# Mutations in a nanobody designed against a MORN repeat protein

The target was a MORN repeat protein from Pseudonocardiaceae, possibly a single domain of it: MRVSSDETTMDSTSRVLHHGRPFTGELVDTDEEGSTVAITTYAYGIEHGPQQEWYANGAKQLKGQCERGAAVGEWRRWHPNGQLAEYNLFNKYGELLRLQRWDDAGTLLEDRGSGVTRSL

The starting nanobody, numbered sequentially along its chain, was: EVQLVESGGGVVQPGGSLRLSCAASGFTLSSNPNYWYRQAAGIERELIASIYPNGDTEYVDSVKGRFTISRDNSENTMYLQMNSLRAEDTGLYYCASLLQSESGSPIKYLYWGQGTLVTVSS

Predicted complex (target, then binder):
């Protein structure tokens, strides 16, 4: 089931509701021009499954997936010019295993390996 | 700097009680979902209790009625009161918070404490 974000609310537990019930499906955000800028997948009102965002011009901005609200697996974010900006790897418990960041010219700015310490 | 620090673990006899604490710094606990997990040897971590910004709580069936999660907003600390402890409650107990990544990113991940050991043995 795919719905517009304008048709949803959020309860006090941060669960997304549609028609007063925890939402399962895809939530679509559009800009004022009607272009899709985000598709967020939910199960029972909590992020679960693919997560994608785009810049207004249609270029990819963010791609990853969640399980029960937490990021898992590979996540990527791009600069508006298409250069990879950030790579994150999460384990199944939502812990960050790897983080890499680049500027918009492709210069590596940060690369932190598989120590699961919560340093940011 | 975000930190979660568990304390209060120890050795207790079956039927006993313990109270675990999780002190948070670098963020406000009441703004996010917070959790207690446990991990027995050879088993994956198990979510056992949740507390949400509005104070609502959830528990897995195996601890329901015996464990109580709570939060003291003035101390930025959450607790797990464990009563009627059983041998199967033995394990490493972790607190975790579901936080959004910095810099406007919509990515949410779990920040974890280092764990506190609970041993239930006669």
């Amino acid at each position: 089931m795919r719905v517009s974000s304008d048709e949803t609310t959020m309860d006090s537990t941060s669960r997304v509701l549609h028609h007063g019930r925890p939402f399962t499906g895809e939530l679509v955000d559009t800009d004022e021009e009607g272009s899709t800028v985000a598709i967020t997948t939910y199960a029972y009102g909590i992020e679960h499954g693919p997560q994608q965002e785009w810049y207004a011009n249609g270029a990819k901005q963010l791609k990853g997936q969640c399980e029960r609200g937490a990021a898992v697996g590979e996540w990527r974010r791009w600069h508006p010019n298409g250069q990879l900006a950030e790579y994150n790897l999460f384990n199944k418990y939502g812990e960050l295993l790897r983080l890499q960041r680049w500027d918009d010219a492709g210069t590596l700015l940060e690369d932190r390996g598989s120590g699961v310490t919560r340093s940011l | 700097e975000v930190q979660l620090v568990e304390s209060g673990g120890g050795v207790v006899q079956p039927g006993g009680s313990l109270r675990l604490s999780c002190a948070a710094s670098g963020f406000t606990l009441s703004s996010n979902p917070n959790y207690w997990y446990r991990q027995a040897a050879g088993i994956e971590r198990e979510l056992i209790a949740s507390i949400y910004p509005n104070g609502d709580t959830e528990y897995v069936d195996s601890v329901k009625g015996r464990f109580t999660i709570s939060r003291d907003n003035s101390e930025n600390t959450m607790y797990l009161q464990m009563n009627s402890l059983r041998a199967e409650d033995t394990g490493l107990y972790y607190c975790a918070s579901l936080l959004q990544s910095e810099s406007g990113s919509p990515i949410k991940y779990l920040y974890w404490g280092q764990g506190t050991l609970v041993t239930v043995s006669s």

Every structure and every effect on binding reported here was a computational prediction, not an experimental measurement.

## Serine in place of Pro53, tyrosine in place of Leu98

This mutant ranked far below its parent, the starting nanobody, and could not be placed reliably on the target. Pro53 had made no consistent contact, whereas Leu98, in CDR3, had rested against target Gly69 and Ala70. An aromatic ring may have been too bulky so near the target backbone, although losing the rigid proline could also have mattered.

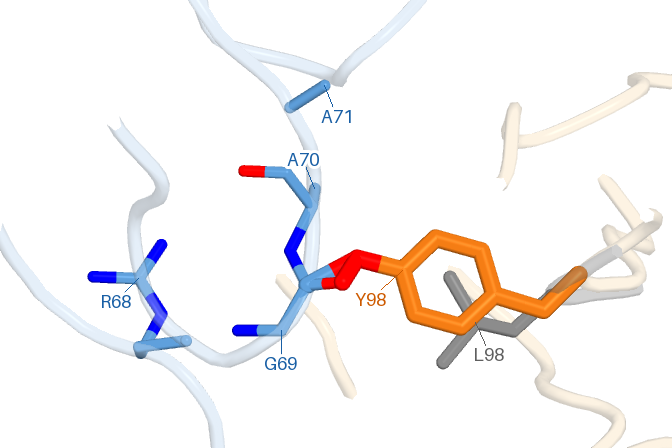
Tyrosine (orange) in place of Leu98 (gray), with target Arg68, Gly69, Ala70 and Ala71 in blue. Each close-up shows one of several predicted models, with close polar atoms joined by dashes; the description keeps to bonds found in a majority of the models.

## Valine in place of Lys108, aspartate in place of Tyr111

The pair was predicted to be strongly deleterious, and no dependable complex emerged. Lys108 had formed a salt bridge with target Glu47 and a main-chain hydrogen bond with target Ala71; Tyr111 had no regular partner. A branched hydrophobic residue may have been a poor substitute for the long, charged lysine, but the two effects were not separated.

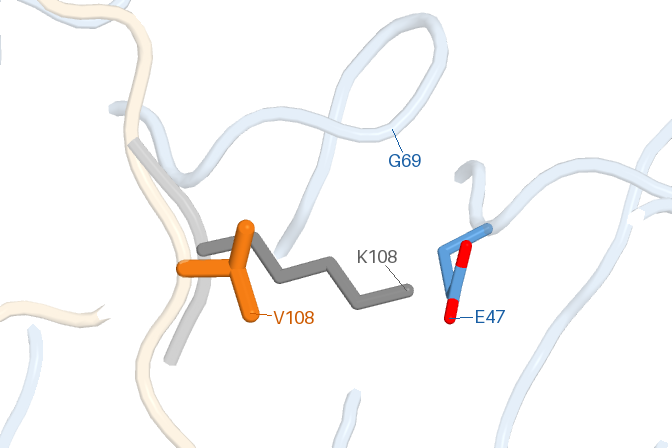
Valine in place of Lys108, near target Glu47 and Gly69.

## Tyrosine in place of Leu110, threonine in place of Tyr111

These CDR3 mutations were predicted to be neutral, and the parent was retained. Like leucine, Tyr110 lay against target Ala70 and kept the main-chain hydrogen bond to target Gly94. Such a bond needs no particular side chain, which may explain the tolerance. Position 111 remained without a stable contact.

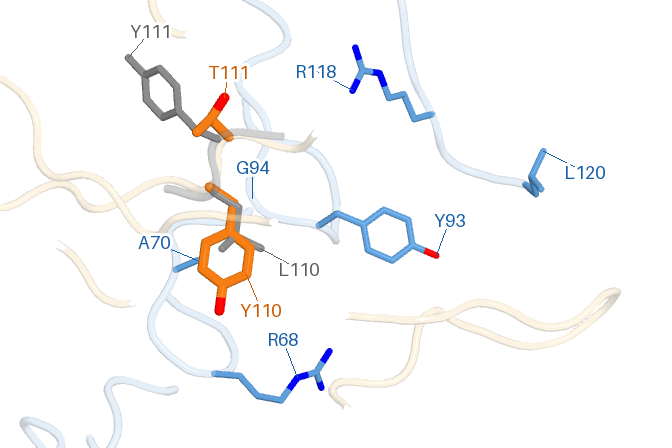
Tyrosine in place of Leu110 and threonine in place of Tyr111, with target residues including Ala70, Tyr93 and Gly94.

## Alanine in place of both Asp56 and Leu110

The double mutant ranked about level with the parent and was not adopted. In CDR2, Ala56 only grazed target Ser12 and Thr13, where aspartate had packed against Thr13. Ala110 lost contact with target Ala70 but lay against target Gly94, preserving the hydrogen bond. New packing between binder Tyr109 and target Leu96 may have offset the losses.

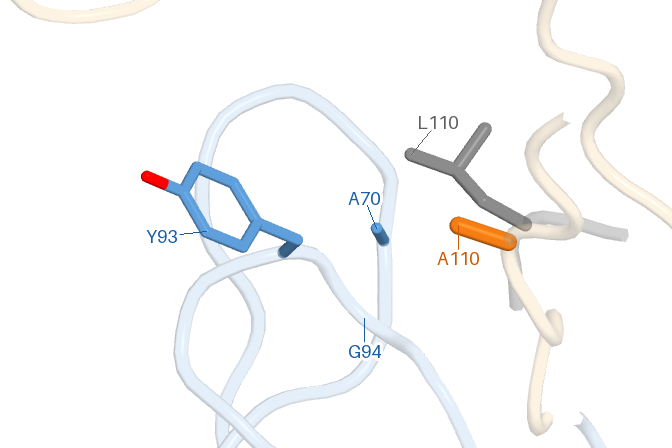
Alanine in place of Leu110, beside target Ala70, Tyr93 and Gly94.

## Arginine in place of Tyr52, valine in place of Lys108

A large predicted loss followed, with no credible binding orientation. Tyr52 had leaned on target Thr13, and arginine there might have been repelled by nearby target Arg15. However, Val108 had now appeared in two strongly disfavored mutants, making it a plausible common cause.

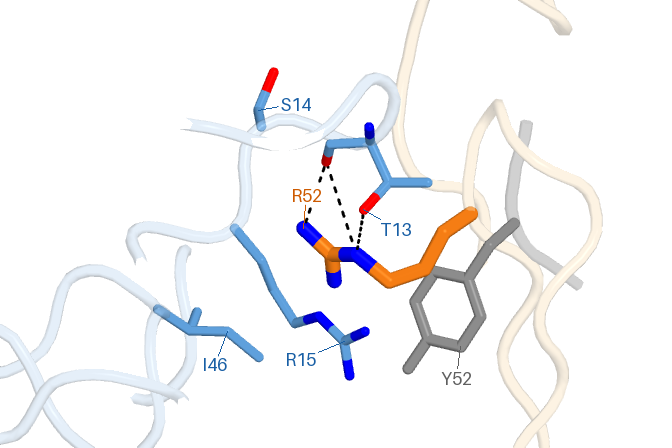
Arginine in place of Tyr52, near target Thr13, Ser14, Arg15 and Ile46.

## Valine in place of Pro33, aspartate in place of Glu58

The calculation favored this mutant, which became the parent. Val33, in CDR1, made no persistent contact, and the shorter Asp58 kept the salt bridge to target Arg15. Elsewhere, binder Tyr35 gained a hydrogen bond to the backbone of target Arg68, binder Leu47 packed against that arginine, and binder Tyr52 met target Arg15.

These additions apparently outweighed losing the hydrogen bond from Asn54 to target Ser12 and the salt bridge from Lys108 to target Glu47. Neither mutation could be credited alone.

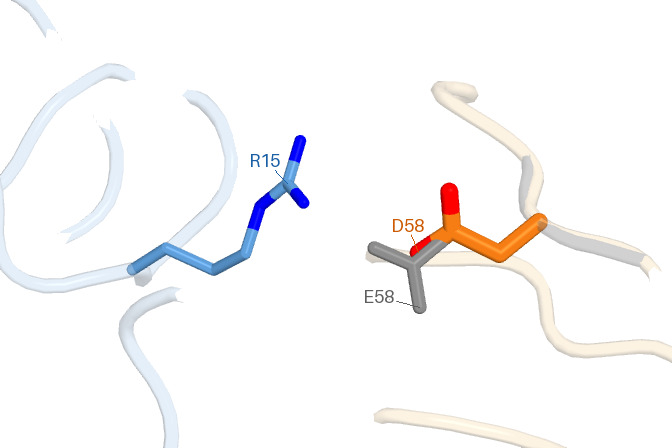
Aspartate in place of Glu58, beside target Arg15, with the old binder superimposed on the new pose.

## Glutamate in place of Asp58, tyrosine in place of Leu110

This combination ranked lower than the new parent. Both positions kept their contacts, but the nanobody shifted. Binder Asp56 gained a hydrogen bond to target Ser12, while the recently acquired contacts of binder Tyr35, Leu47 and Tyr52 disappeared. The predicted loss may therefore have arisen away from the mutated side chains.

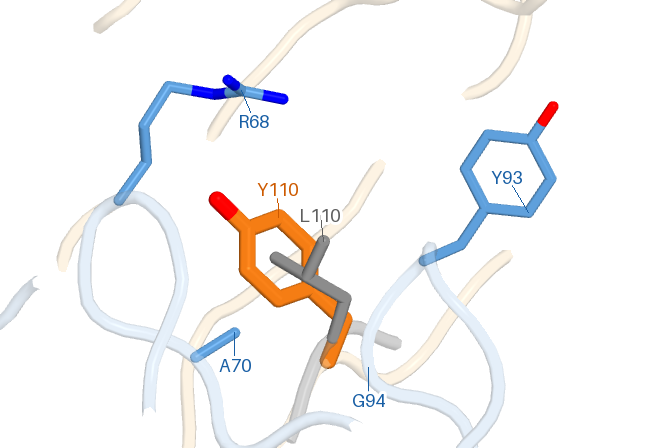
Tyrosine in place of Leu110, with target Arg68, Ala70, Tyr93 and Gly94.

## Phenylalanine in place of Leu98, aspartate in place of Glu102

The mutant was strongly disfavored, and its placement was uncertain. Glu102 had lacked a lasting contact, and its replacement conserved the charge. Suspicion thus fell on position 98, where a second aromatic residue may have fitted poorly against target Gly69 and Ala70.

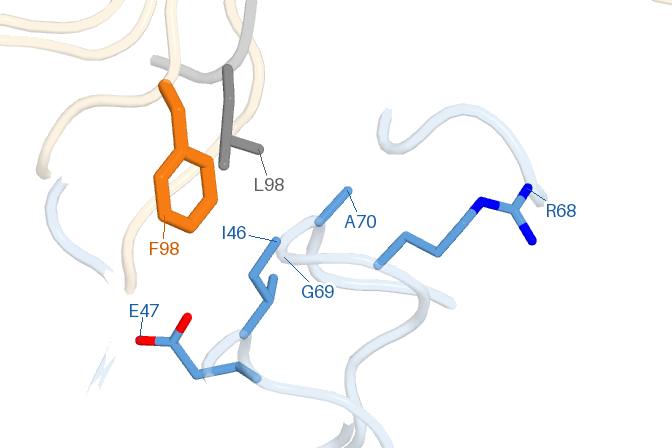
Phenylalanine in place of Leu98, among target Ile46, Glu47, Arg68, Gly69 and Ala70.

## Leucine in place of Val33, phenylalanine in place of Pro106

Together, these mutations were predicted to be deleterious. Leu33 reached target Ile46, but position 106 exchanged packing against target Leu62 for packing against target Glu53. A charged neighbor for a hydrophobic ring, or the loss of proline's restraint on CDR3, may have outweighed the added contact.

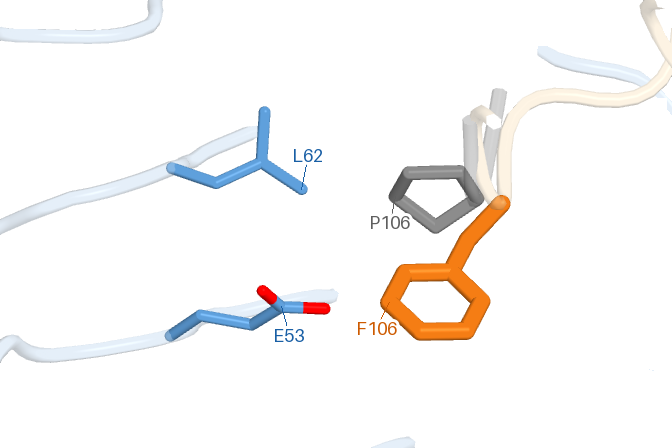
Phenylalanine in place of Pro106, near target Glu53 and Leu62.

## Leucine in place of Pro53, aspartate in place of Leu98

The result was a large predicted loss, without a well-defined complex. In this parent, Pro53 had touched target Thr13 and Ser14, so both mutations altered contact residues. Burying a carboxylate against target Gly69 and Ala70, which offer no compensating charge, would probably have been costly.

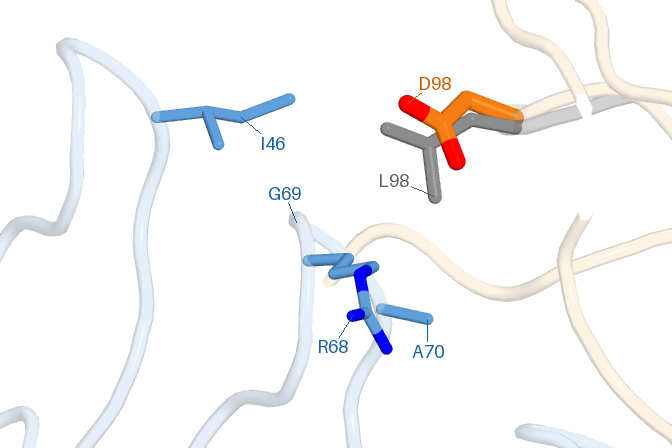
Aspartate in place of Leu98, overlaid on the parent's pose near target Ile46, Arg68, Gly69 and Ala70.

## Asparagine in place of Tyr52, glycine in place of Leu98

This mutant ranked far lower and yielded no trustworthy binding model. It lacked both the ring that had lain against target Arg15 and the side chain that had covered target Gly69 and Ala70. With the earlier mutants, it suggested that position 98 needed leucine's particular size and hydrophobicity.

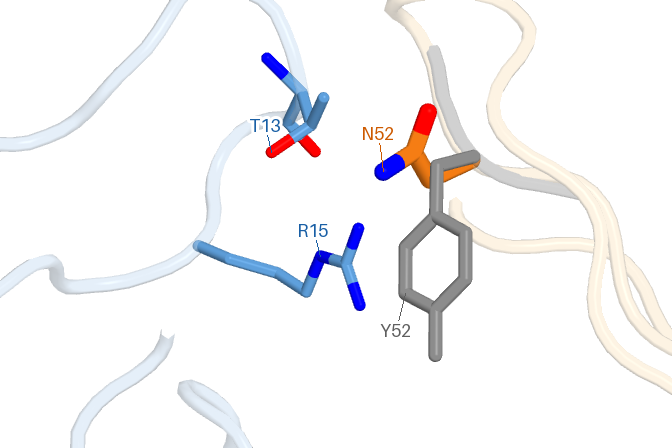
Asparagine in place of Tyr52, overlaid on the parent's pose beside target Thr13 and Arg15.

## Leucine in place of Ser101, asparagine in place of Leu110

A predicted gain made this mutant the parent. Whereas serine had no stable partner, Leu101 made hydrophobic contact with target Leu99. Asn110 kept the main-chain bond to target Gly94, packed against it, and added a hydrogen bond to the backbone of target Tyr93. Either mutation could have supplied the gain.

The nanobody also moved, giving up the contacts of Tyr35 and Leu47 with target Arg68 and of Tyr52 with target Arg15. Binder Glu102 approached the similarly charged target Glu86.

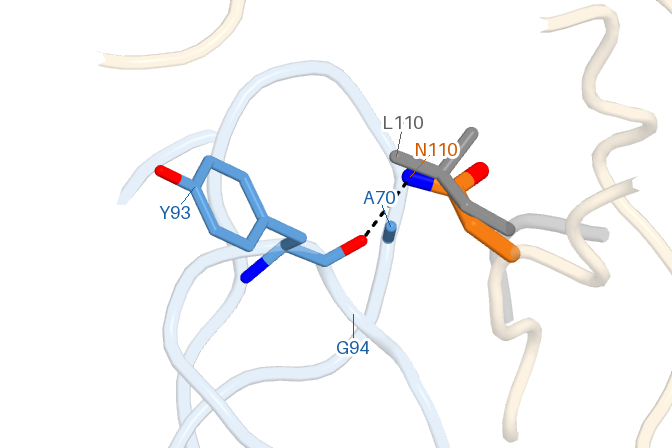
Asparagine in place of Leu110, beside target Ala70, Tyr93 and Gly94.

## Alanine in place of Asp56, glutamate in place of Asp58

The pair was predicted to be beneficial and was carried forward. In the shifted parent, Asp58 had scarcely reached target Arg15; the longer glutamate restored the salt bridge, while Ala56 only brushed target Thr13. Binder Glu44 gained a hydrogen bond to target Tyr93, Leu47 regained target Arg68, and Leu98 lost target Gly69. Since glutamate had earlier accompanied a predicted loss, the preferred length at position 58 probably depended on the nanobody's orientation.

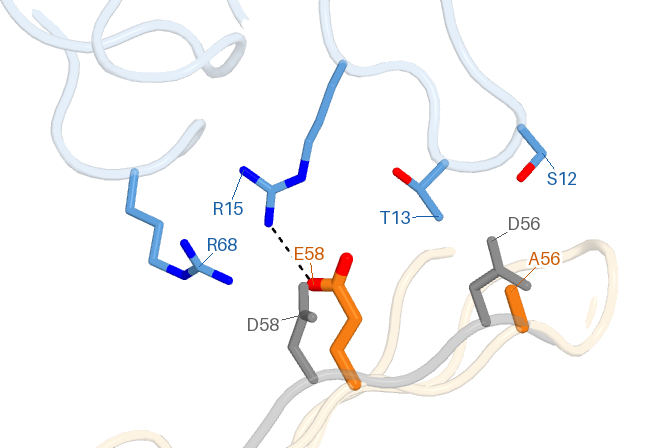
Alanine in place of Asp56 and glutamate in place of Asp58, with target Ser12, Thr13, Arg15 and Arg68.

## Aspartate in place of Ile107, leucine in place of Lys108

The calculation strongly disfavored this mutant and found no reliable arrangement. Ile107 had nestled against target Trp75 and Phe90, an aromatic patch likely to reject a charge. Lys108 had retained only its main-chain bond to target Ala71, so a broken salt bridge could not explain the result.

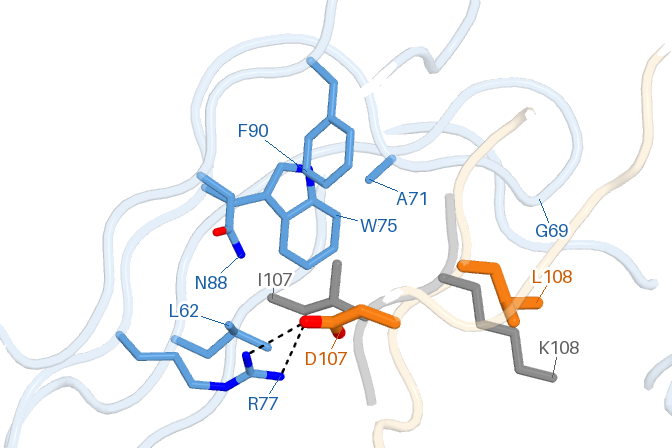
Aspartate in place of Ile107 and leucine in place of Lys108, with target residues including Ala71, Trp75 and Phe90.

## Tryptophan in place of both Tyr52 and Tyr109

The mutant ranked below the parent. Both larger rings kept their old partners, with Trp52 adding target Arg15 and Ile46, and Trp109 adding target Glu95. Binder Tyr35, Pro53 and Leu98 also gained contacts, although Asn54 lost its hydrogen bond to the backbone of target Ser12. The contacts did not readily explain the predicted loss.

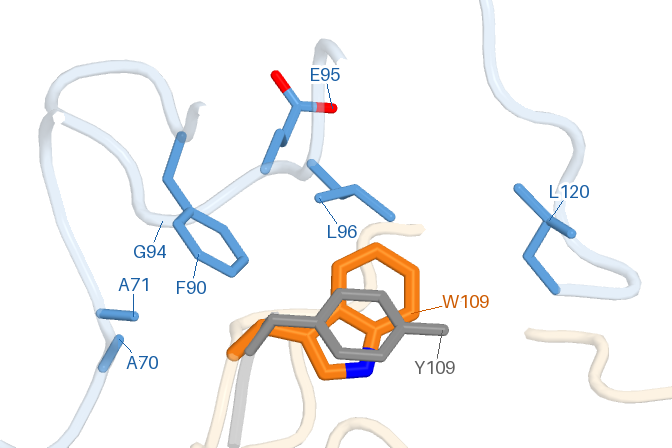
Tryptophan in place of Tyr109, with target residues including Phe90, Glu95 and Leu96.

## Valine in place of Pro33, alanine of Asp56, leucine of Ser101 and asparagine of Leu110

The best design carried these four mutations, ranked far above the starting nanobody and had a confidently predicted interface: EVQLVESGGGVVQPGGSLRLSCAASGFTLSSNVNYWYRQAAGIERELIASIYPNGATEYVDSVKGRFTISRDNSENTMYLQMNSLRAEDTGLYYCASLLQLESGSPIKYNYWGQGTLVTVSS

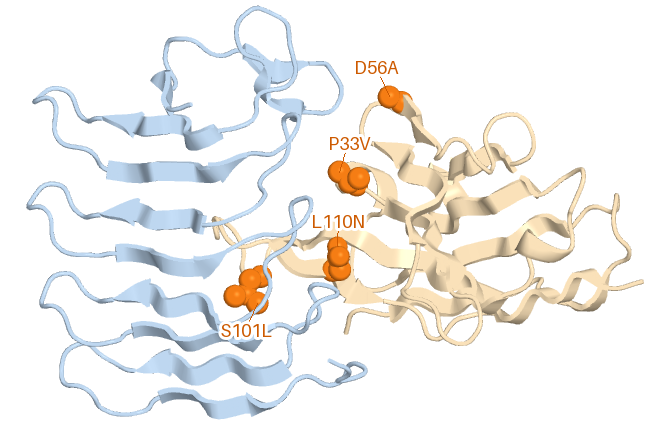
The final complex, with the target pale blue, the binder pale orange and side chains differing from the start as orange spheres.

Against this target, the predictions favored hydrophobic CDR3 side chains: Leu98 against target Ala70, Leu101 against target Leu96 and Leu99, Ile107 against target Trp75 and Phe90, and Tyr109 against that same phenylalanine. Binder Lys108 and Asn110 supplied main-chain hydrogen bonds, with position 110 accepting varied side chains.

Framework residues Glu44, Arg45 and Trp112 gathered around target Tyr93, and Glu44 also paired with target Lys92. In CDR2, the favored arrangement had Tyr52 and Asn54 beside target Thr13 and Ser12, and an acid at position 58 long enough to reach target Arg15.

The calculations disfavored mutants with a replacement for Leu98, a hydrophobic residue at 108, aspartate at 107, phenylalanine at 106 or tryptophans at 52 and 109, although each mutation was examined only as one of a pair.